# Reading an Antibody Interface on an ESAT-6-like Protein

The target's chain ends in a phenylalanine, and that residue is the most distinctive feature of this site. It is the site's only loop residue, an exposed aromatic ring beside a surface otherwise made of helices. Those helices carry mostly polar and charged side chains, both acidic and basic, so a binder meets one greasy landmark and many charges.

The target is an ESAT-6-like protein from *Streptomyces*, and the sequence shown may be one domain of it. The binder is an antibody Fv, made of a heavy-chain domain (VH) and a light-chain domain (VL). Each chain is numbered sequentially from its first residue, not by an antibody scheme.

Target sequence: MAQGNDGVMLVTYSSLEQAASTIEKQAQRLDQTLEDLQSKIRSVSATFEGDAKTAADAAHKKWDNETRQIHNALKGIARAVREAGPAYQAGDKKAAGNF

Starting design: VH: EVQLVQSGAEVKKPGESLRISCKGSGYTFTYYIIEWVRQMPGKGLEWMGDIDPADSETTYSPSFQGHVTISADKSISTAYLQWSSLKASDTAMYYCARRRGFFPRYADYWGQGTLVTVSS VL: DIVMTQTPLSLPVTPGEPASISCKSSQSLYHKYLGNNYLTWYLQKPGQSPQLLIYWASNRASGVPDRFSGSGSGTDFTLKISRVEAEDVGVYYCQNRLRSPATFGQGTKLEIK

Computed backbone of the complex, before any changes:
């Protein structure tokens, strides 16, 4: 949001509320996409043997760890953006809590 | 106090249009998803779909896709469920509920319900 | 769609006795990255709107008496009432919250016999 006139900083908290909702919605979409993709990758790798199976298992473990980190980061960002919004600024901490 | 207040009961004929409403108060309306739930007479609960009031993005159950329209006007903290052409099978109680977002996902407050009766 | 199956569908109970309701899902409701089972329980008392009882399979909602408890994971979930009171009558629903559509079980009608 552009800054206001005469030293008044105009930060639209409705934009922050929209941003928080959008982040949470995109987290939902990303979650579904990652799940679908991992499912497809697992169906391909299910027939691997020997060294290929060992490499696939390690990659899937890394996938799970990184995906968990992504989920936690998105939750943290969504909460932080809601805490900057008008409801939290007006003392509505319960609405922004419990993620 | 958090409240979801729904519009009053409706008696309609097949083929008529209808829009029912759900007004939220006592909380920040755009922080919660509004969802609609149907309960046919003597039957269980059916999830119909939801809307994010912040950006008006909707999701529909496949069973209701194309049969109803969910909308919201965040400037007056109100969500809507509407039919362009009612059928007798639309006779039911309709609830709105506010749902937490992707991370929590539960519905913590419900409207009182709107009874829609469609008969010839 | 995830199918939610409740048993029993009718549950007559003597006041003071325990009650137990089973909910089974056709797919796991566990989110391995968020660490929650996305299973929710509601009570609809006669003539009333549904009210939240339990979220994430085992967390009691605010104001819900501790005689209500939820347990289970994956595909098998249970709601227990340690000592049924007259005010507990109504229909209990489980709901999938892992994937859209957020399907409900058929409901379990708890009634005093």
């Amino acid at each position: 949001m552009a800054q206001g006139n005469d030293g008044v900083m105009l930060v639209t908290y409705s934009s922050l509320e929209q941003a928080a909702s959008t982040i949470e919605k995109q987290a939902q979409r990303l979650d579904q996409t990652l799940e679908d993709l991992q499912s497809k990758i697992r169906s391909v790798s299910a027939t691997f043997e020997g060294d290929a199976k060992t490499a696939a298992d390690a990659a899937h473990k890394k996938w799970d760890n990184e995906t968990r980190q992504i989920h936690n980061a998105l939750k943290g960002i969504a909460r932080a953006v809601r805490e900057a919004g008008p409801a939290y600024q007006a003392g509505d901490k319960k609405a922004a809590g419990n993620f | 106090e958090v409240q979801l207040v729904q519009s009053g009961a409706e008696v309609k004929k097949p083929g008529e249009s209808l829009r029912i409403s759900c007004k939220g108060s006592g909380y920040t309306f755009t922080y919660y998803i509004i969802e609609w739930v149907r309960q046919m007479p003597g039957k269980g609960l059916e999830w119909m779909g939801d809307i994010d009031p912040a950006d008006s993005e909707t999701t529909y159950s496949p069973s209701f896709q194309g049969h109803v329209t969910i909308s919201a006007d965040k400037s007056i903290s109100t969500a809507y469920l509407q039919w362009s052409s009612l059928k007798a099978s639309d006779t039911a109680m309709y609830y709105c509920a506010r749902r937490r977002g992707f991370f929590p996902r539960y519905a913590d407050y419900w409207g009182q319900g709107t009874l829609v009766t469609v008969s010839s | 769609d995830i199918v939610m199956t409740q048993t029993p569908l009718s549950l007559p109970v003597t006041p003071g006795e325990p009650a137990s309701i089973s909910c089974k899902s056709s797919q796991s409701l566990y989110h391995k990255y968020l660490g929650n089972n996305y299973l929710t329980w509601y009570l609809q008392k006669p003539g009333q709107s549904p009210q939240l009882l339990i979220y994430w399979a085992s967390n009691r909602a605010s104001g819900v008496p501790d005689r209500f408890s939820g347990s289970g994971s994956g595909t098998d979930f249970t709601l227990k009432i340690s000592r049924v009171e007259a005010e507990d009558v109504g229909v209990y629903y489980c709901q999938n919250r892992l994937r859209s559509p957020a399907t409900f079980g058929q409901g379990t009608k708890l009634e005093i016999k």

The poses and the verdicts on binding below all came from structure prediction; nothing was tested at the bench.

## The starting template

In the starting model, three VH acids from CDR-H2, Asp52, Asp55 and Glu57, surrounded the target's Lys25. In CDR-H3, VH Phe102 and Phe103 lay against the target's helices, and Phe103 also reached the target's terminal Phe99. VL worked mainly through CDR-L1, where His31, Lys32, Tyr33 and Leu34 met the target's helices. Each step below changed one residue of the template, meaning the best design so far.

## CDR-H3 beside Asn98

The first step was Tyr106Glu in VH. Tyr106 sits in CDR-H3, and its side chain hydrogen-bonded to the target's Asn98. Predicted binding was far weaker with glutamate, and the template stayed as it was. The model gave no reliable placement for the variant, so there were no new contacts to read. A likely reason is that the substitution exchanged a neutral aromatic ring for a negative charge with no basic partner in the original contact.

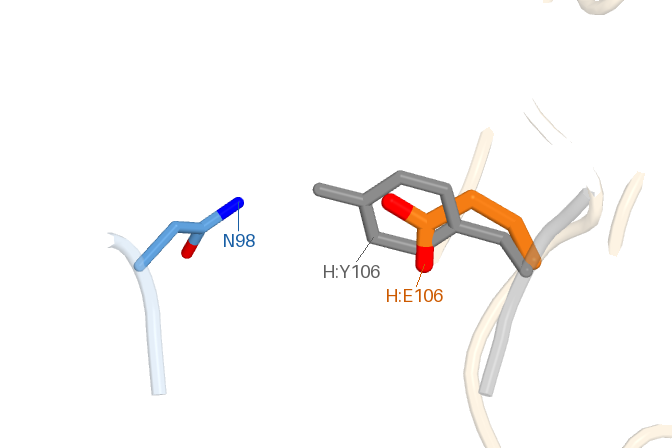
Close-up of VH Tyr106Glu near the target's Asn98, with the old side chain gray, the new one orange and the target blue; the variant is laid onto the template's pose. These views use one predicted model apiece and draw its polar contacts as dashes; the discussion ignores those that don't recur across predictions.

The next step tried the shorter acid at the same place, Tyr106Asp. The residue being replaced was again the tyrosine bonded to the target's Asn98. By the score the variant was far inferior, and the template was kept. Its pose, too, was uncertain. Aspartate shares glutamate's charge and lack of a ring, so the same inference covers both.

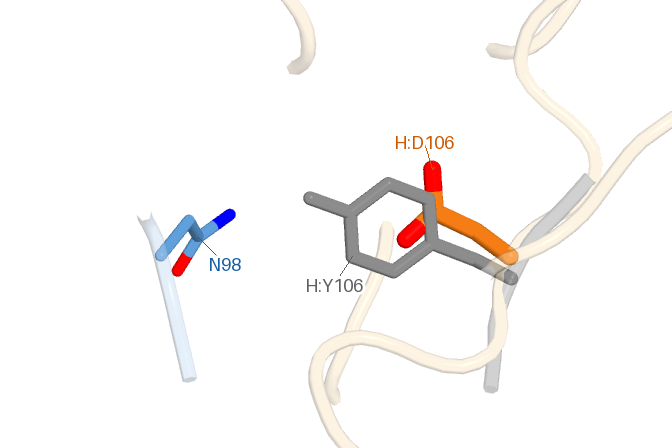
Close-up of VH Tyr106Asp, laid onto the template's pose, with the target's Asn98.

## CDR-L1 and CDR-H2 along the helices

Attention moved to VL with Lys32His in CDR-L1. Lys32 formed a salt bridge with the target's Asp64, although it also lay close to the like-charged Arg42 of the target. The modelled interface deteriorated severely, and the template did not change. No dependable contacts were available for the histidine. Because histidine is mostly uncharged at neutral pH, the probable cost was a weakened attraction to the target's Asp64.

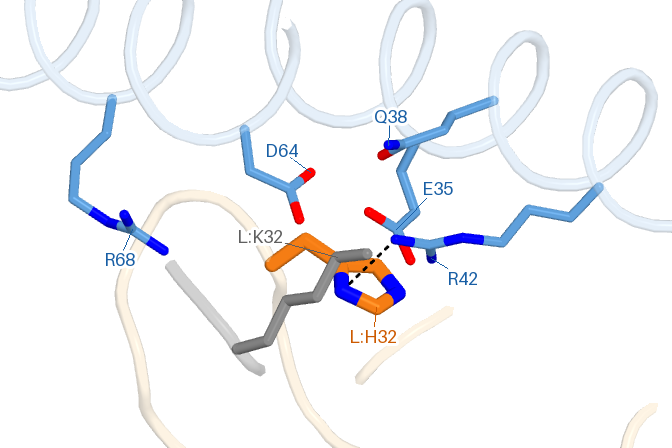
Close-up of VL Lys32His with the target's Glu35, Gln38, Arg42, Asp64 and Arg68.

In CDR-H2 of VH, the substitution was Ala54Tyr. The alanine had no steady contact with the target, so this step asked whether a large aromatic side chain could make use of the position. It was predicted to diminish binding greatly, and alanine stayed in the template. The variant could not be placed with confidence. Bulk is the obvious suspect, since tyrosine is far larger than alanine, but no contacts were there to confirm a clash.

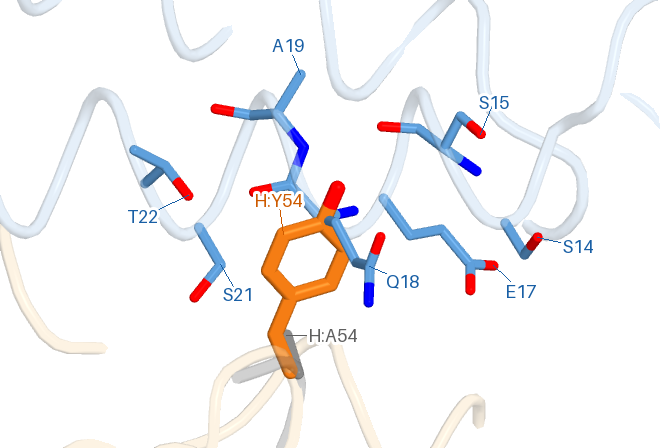
Close-up of VH Ala54Tyr, laid onto the template's pose, with the target's Ser14, Ser15, Glu17, Gln18, Ala19, Ser21 and Thr22.

Back in CDR-L1, VL Tyr33 was replaced in Tyr33Met. This tyrosine was a busy residue: it hydrogen-bonded to the target's Gln38 and Asp64 and packed against the target's Asp64, Thr67, Arg68 and His71. With methionine, predicted affinity was far lower, and the template held. The model did not settle on a trustworthy arrangement. Methionine is nonpolar and cannot replace the tyrosine's side-chain hydrogen bonds, which probably mattered.

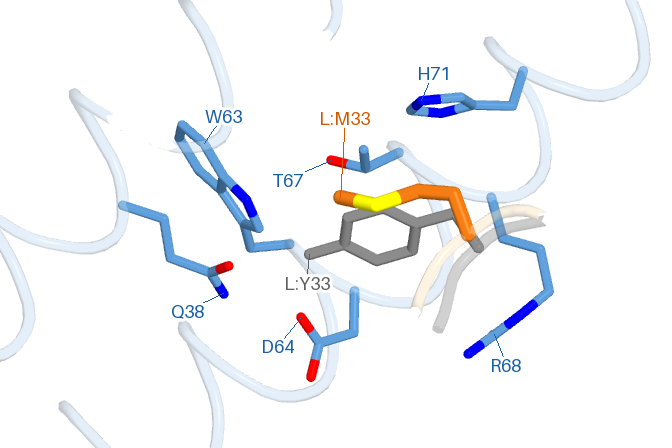
Close-up of VL Tyr33Met, laid onto the template's pose, with the target's Gln38, Trp63, Asp64, Thr67, Arg68 and His71.

Tyr33Leu followed at the same VL position, taking away the same ring and the same hydrogen bonds to the target's Gln38 and Asp64. This variant also proved far inferior by the score, so tyrosine remained. Its contacts could not be read with any certainty. Leucine, like methionine, offers a greasy surface without a polar group, and the same inference applies.

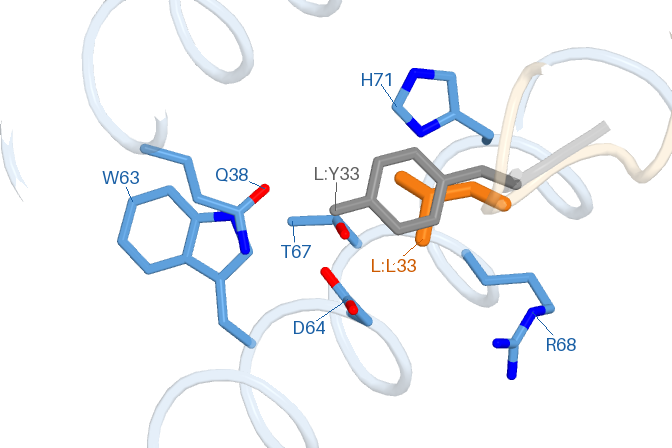
Close-up of VL Tyr33Leu with the target's Gln38, Trp63, Asp64, Thr67, Arg68 and His71.

A third substitution at this position, Tyr33Arg, put a long, charged side chain where the tyrosine had bonded to the target's Gln38 and Asp64. Arginine can form hydrogen bonds, and acids lie nearby on the target. Predicted binding was weaker, plainly so, though the drop was not as large as with methionine or leucine. The template was retained. The pose was again unreliable. Restoring polarity did not restore the aromatic ring, and the added positive charge may have sat poorly near the target's Arg68.

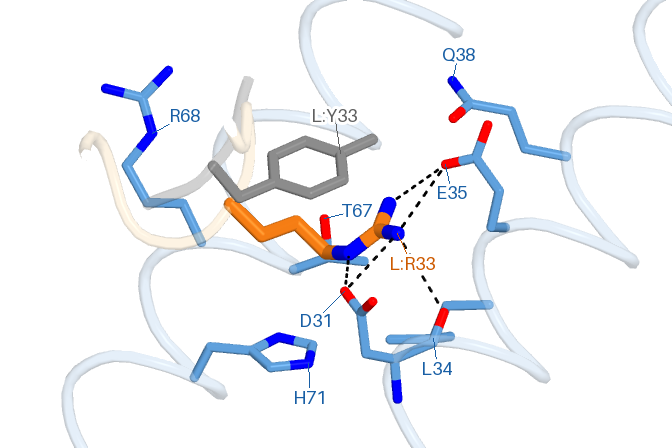
Close-up of VL Tyr33Arg with the target's Asp31, Leu34, Glu35, Gln38, Thr67, Arg68 and His71.

## Phe103 and the neighboring loops

In CDR-H3 of VH, Phe103Tyr added a single hydroxyl group to a ring. Phe103 packed against the target's Glu24, Ala27, Leu74, Lys75 and Phe99, while its backbone hydrogen-bonded to the target's Glu24. Small as the change was, it was predicted to diminish binding greatly, and phenylalanine stayed. No firm pose emerged. The added hydroxyl may have been unwelcome in a partly greasy contact that includes the target's Ala27, Leu74 and Phe99.

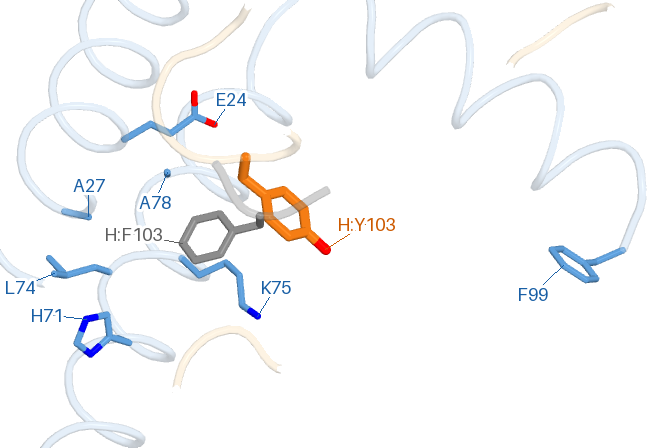
Close-up of VH Phe103Tyr with the target's Glu24, Ala27, His71, Leu74, Lys75, Ala78 and Phe99.

The next step was Tyr31Asp in CDR-H1 of VH. In the template, Tyr31 packed against the target's Glu17 and Arg82, so an acid here would face one like and one opposite charge. The modelled interface deteriorated sharply, and the template was unchanged. The prediction left the variant's contacts unresolved. Repulsion from the target's Glu17 is a reasonable guess, with any attraction to Arg82 evidently not enough to compensate.

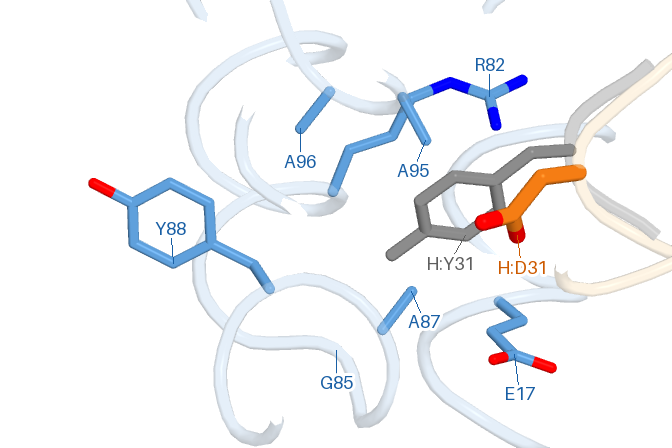
Close-up of VH Tyr31Asp, laid onto the template's pose, with the target's Glu17, Arg82, Gly85, Ala87, Tyr88, Ala95 and Ala96.

VL Lys32 came up again in Lys32Gly, which removed the whole side chain that had paired with the target's Asp64. By the score, the result was far inferior to the template, which therefore carried on with lysine. There was no reliable new geometry to examine. Glycine and the earlier histidine differ greatly in size, but both lack lysine's full positive charge, which points to the pairing with the target's Asp64 as the likelier loss.

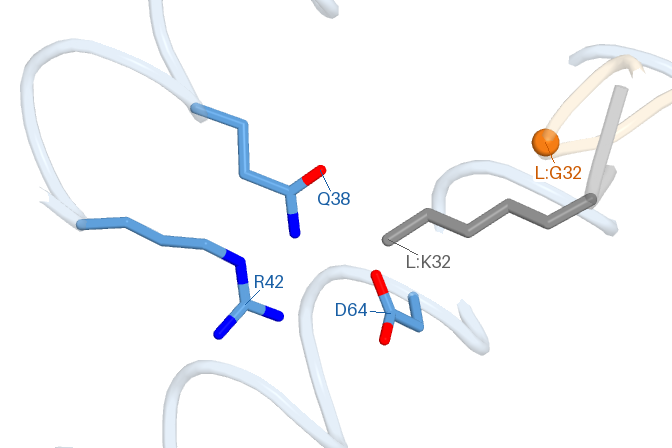
Close-up of VL Lys32Gly, laid onto the template's pose, with the target's Gln38, Arg42 and Asp64.

In CDR-H2 of VH, Asp52Val replaced an acid that packed against the target's Lys25 and formed a salt bridge with it. Predicted affinity was essentially unchanged, and the template was kept. Here the contacts could be read, and the pose had shifted. Val52 packed against the target's Ser21 and Lys25. VH Asp50 gained a salt bridge with Lys25 while VH Asp55 and Glu57 lost theirs. VH Thr30 gained a backbone hydrogen bond to the target's Ser21, VH Ile33 packed against Lys25, and VH Phe103 no longer packed against the target's Glu24. The even result may reflect the target's lysine still having an acidic partner.

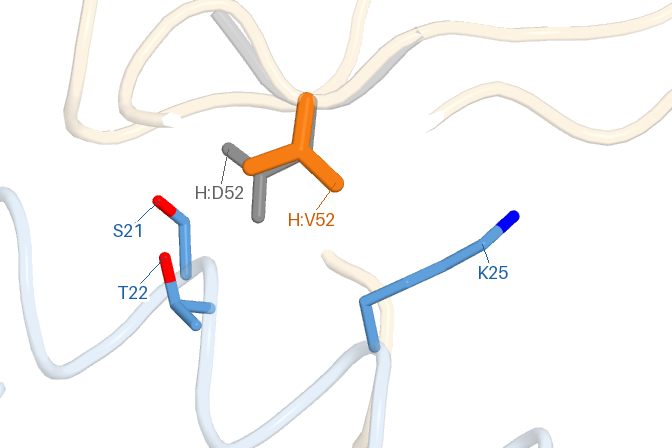
Close-up of VH Asp52Val, with the old binder laid onto the new pose, and the target's Ser21, Thr22 and Lys25.

Phe103Arg then returned to the VH aromatic that packed around the target's Glu24, Ala27, Leu74, Lys75 and Phe99. Predicted binding was far weaker, and the template kept its phenylalanine. The variant's placement was too uncertain to interpret. Arginine brings a positive charge near the target's Lys75 and gives up the ring. Together with the tyrosine result, this suggests that the position tolerates added polarity poorly.

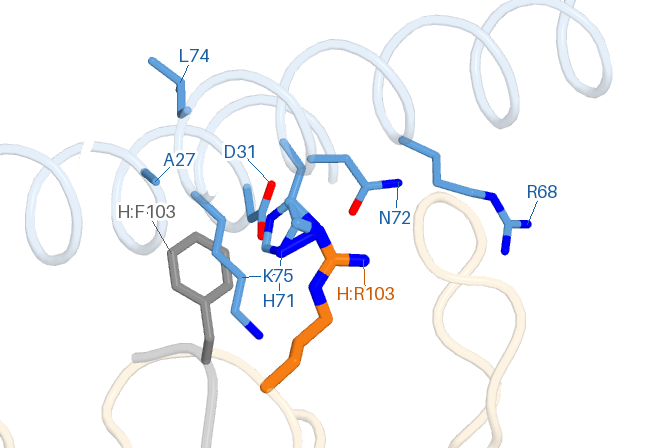
Close-up of VH Phe103Arg with the target's Ala27, Asp31, Arg68, His71, Asn72, Leu74 and Lys75.

## Around the target's chain end

Next to Phe103 in CDR-H3 of VH, the substitution was Pro104Gly. The proline made only marginal contact with the target's Glu24 and Asn98. The modelled interface improved, and the glycine variant became the new template. Gly104 itself still made only slight contact, now with the target's Glu24 and Phe99. The pose had shifted, however: the side chain of VH Tyr31 gained a hydrogen bond to the backbone of the target's Ser14, and VH Arg100 now packed against Phe99. Glycine is smaller and more flexible than proline, which may have let the surroundings resettle.

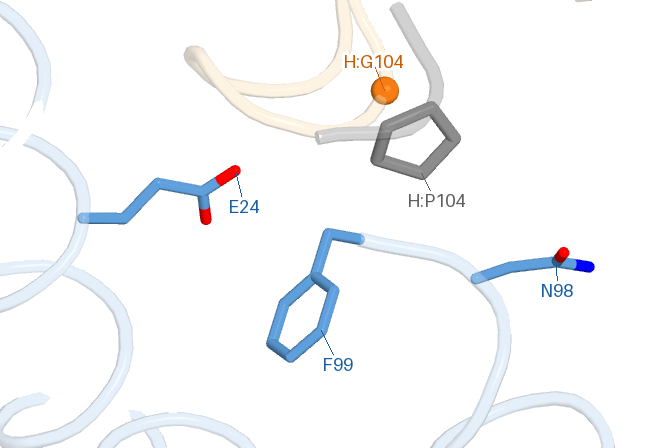
Close-up of VH Pro104Gly with the target's Glu24, Asn98 and Phe99.

On the new template, Gly101Ala added one methyl group elsewhere in CDR-H3 of VH. Gly101 had only a glancing contact with the target's Glu24. The variant was predicted to bind far less well, and glycine was retained. No settled pose was available to show what went wrong. The added size, slight as it is, may not have been accommodated, but the contacts do not explain so large a drop.

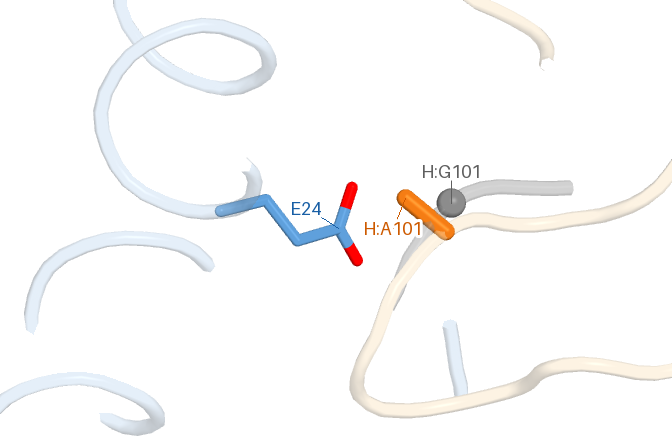
Close-up of VH Gly101Ala with the target's Glu24.

Gly104Met then put a long, greasy side chain at the recently changed VH position, where glycine made slight contact with the target's Glu24 and Phe99. It was inferior by the score, and the template kept Gly104. Met104 did pack against the target's Asn98 and Phe99. In exchange, VH Arg100 lost both its side-chain hydrogen bond to the backbone of Asn98 and its packing against Phe99. The bulk of methionine probably displaced a better partner.

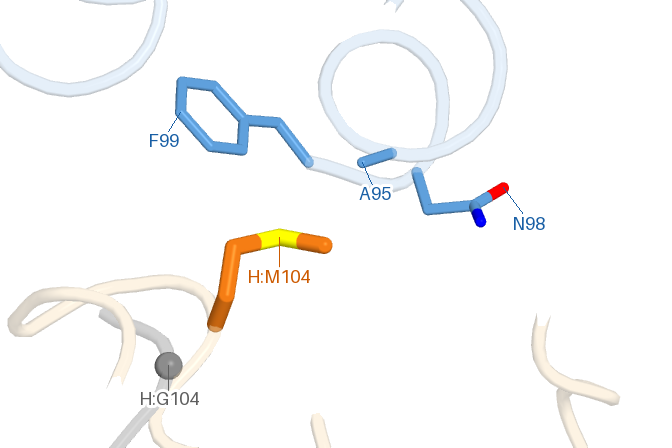
Close-up of VH Gly104Met with the target's Ala95, Asn98 and Phe99.

Turning to VL, Tyr55Ala cut back a framework residue whose side chain hydrogen-bonded to the target's Asn98. Predicted affinity was far lower, and the template went forward unaltered. The pose shifted, and VL Ala55, Trp56 and Ala61 all came to pack against the target's Phe99. VH Arg100 and Phe103 both lost their packing there. Alanine cannot make the tyrosine's side-chain hydrogen bond, and VL's extra contacts with Phe99 evidently did not make up for the losses.

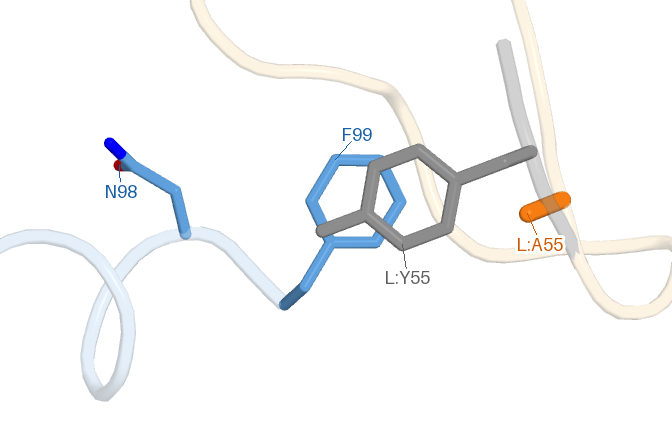
Close-up of VL Tyr55Ala with the target's Asn98 and Phe99.

VH Tyr106 was revisited with Tyr106Trp, which kept an aromatic side chain but made it larger. In the current template, the tyrosine touched the target's Asn98 only lightly. Predicted binding was weaker, and tyrosine stayed. Trp106 packed more fully against Asn98, so added contact did not bring added predicted strength. Tryptophan's size may have been the drawback, though the contacts alone do not show it.

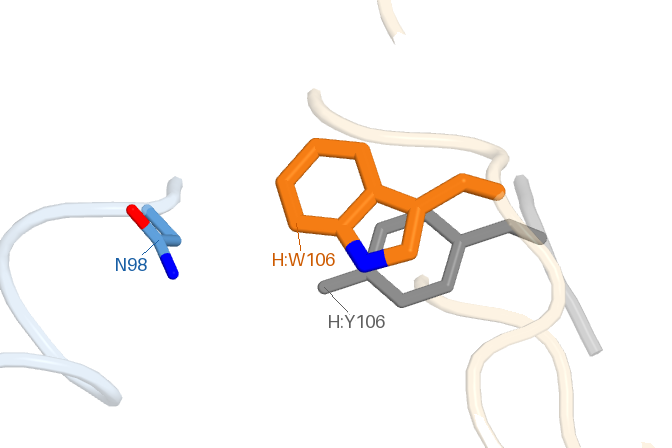
Close-up of VH Tyr106Trp with the target's Asn98.

## CDR-H1 beside the first helix

At VH position 31, the substitution was Tyr31Val. In the current template, the tyrosine's side chain hydrogen-bonded to the backbone of the target's Ser14 and packed against the target's Glu17 and Gln18. The change was predicted to boost binding, and valine entered the template. Val31 kept the packing on Glu17 and Gln18, extended it to the target's Ser21, and made a backbone hydrogen bond to Ser21. VH Thr30 also gained a hydrogen bond to Gln18. A compact, uncharged side chain seems to have suited this surface, whereas the earlier aspartate had brought a charge close to Glu17.

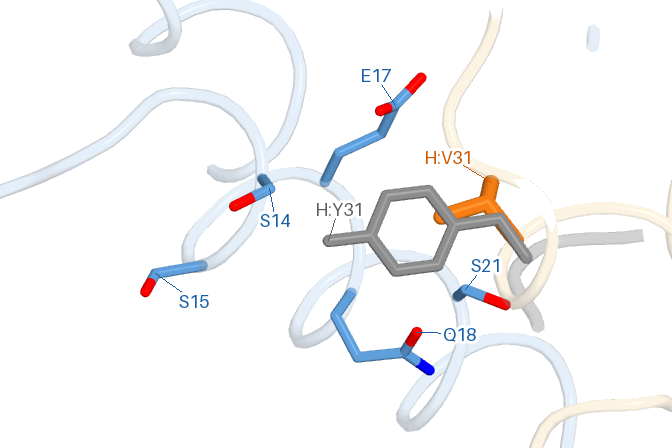
Close-up of VH Tyr31Val with the target's Ser14, Ser15, Glu17, Gln18 and Ser21.

## The finished design and what this target wants

The best design combined Pro104Gly and Tyr31Val, both in VH. It was predicted to be far superior to the starting design, with moderate confidence in its modelled interface.

Final design: VH: EVQLVQSGAEVKKPGESLRISCKGSGYTFTVYIIEWVRQMPGKGLEWMGDIDPADSETTYSPSFQGHVTISADKSISTAYLQWSSLKASDTAMYYCARRRGFFGRYADYWGQGTLVTVSS VL: DIVMTQTPLSLPVTPGEPASISCKSSQSLYHKYLGNNYLTWYLQKPGQSPQLLIYWASNRASGVPDRFSGSGSGTDFTLKISRVEAEDVGVYYCQNRLRSPATFGQGTKLEIK

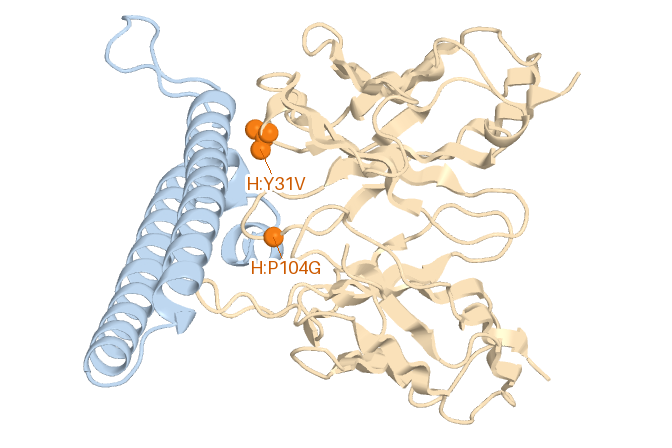
The whole final complex, with the target pale blue, the binder pale orange, and the side chains that differ from the start shown as orange spheres.

The predictions favor a binder that respects both the charges and the greasy spots of this surface. Around the target's Lys25, they favor acids in CDR-H2: in the final model VH Asp52, Asp55 and Glu57 all paired with it. No single one can be called essential, since Asp52Val made little difference while VH Asp50 took up a pairing. On the other side, VL Lys32 is best left positively charged to meet the target's Asp64, and VL Tyr33 is best left as tyrosine, whose ring and hydroxyl group no tested replacement matched.

Near the target's Phe99, VH Phe103 should stay a plain aromatic, as both polar alternatives fared far worse. VH Tyr106 was favored over two acids and a larger ring, and VL Tyr55 over alanine. Position 104 of VH appears to want glycine, with neither proline nor methionine scoring as well. Gly101 should not be enlarged on present evidence, nor should Ala54 be exchanged for tyrosine.

Beside the target's Glu17, the predictions favor a small, uncharged side chain at VH position 31 and warn against an acid. The broader lesson is to judge a substitution by the whole interface: Gly104Met, Tyr55Ala and Tyr106Trp each gained packing at the changed residue, yet all were predicted to bind less well.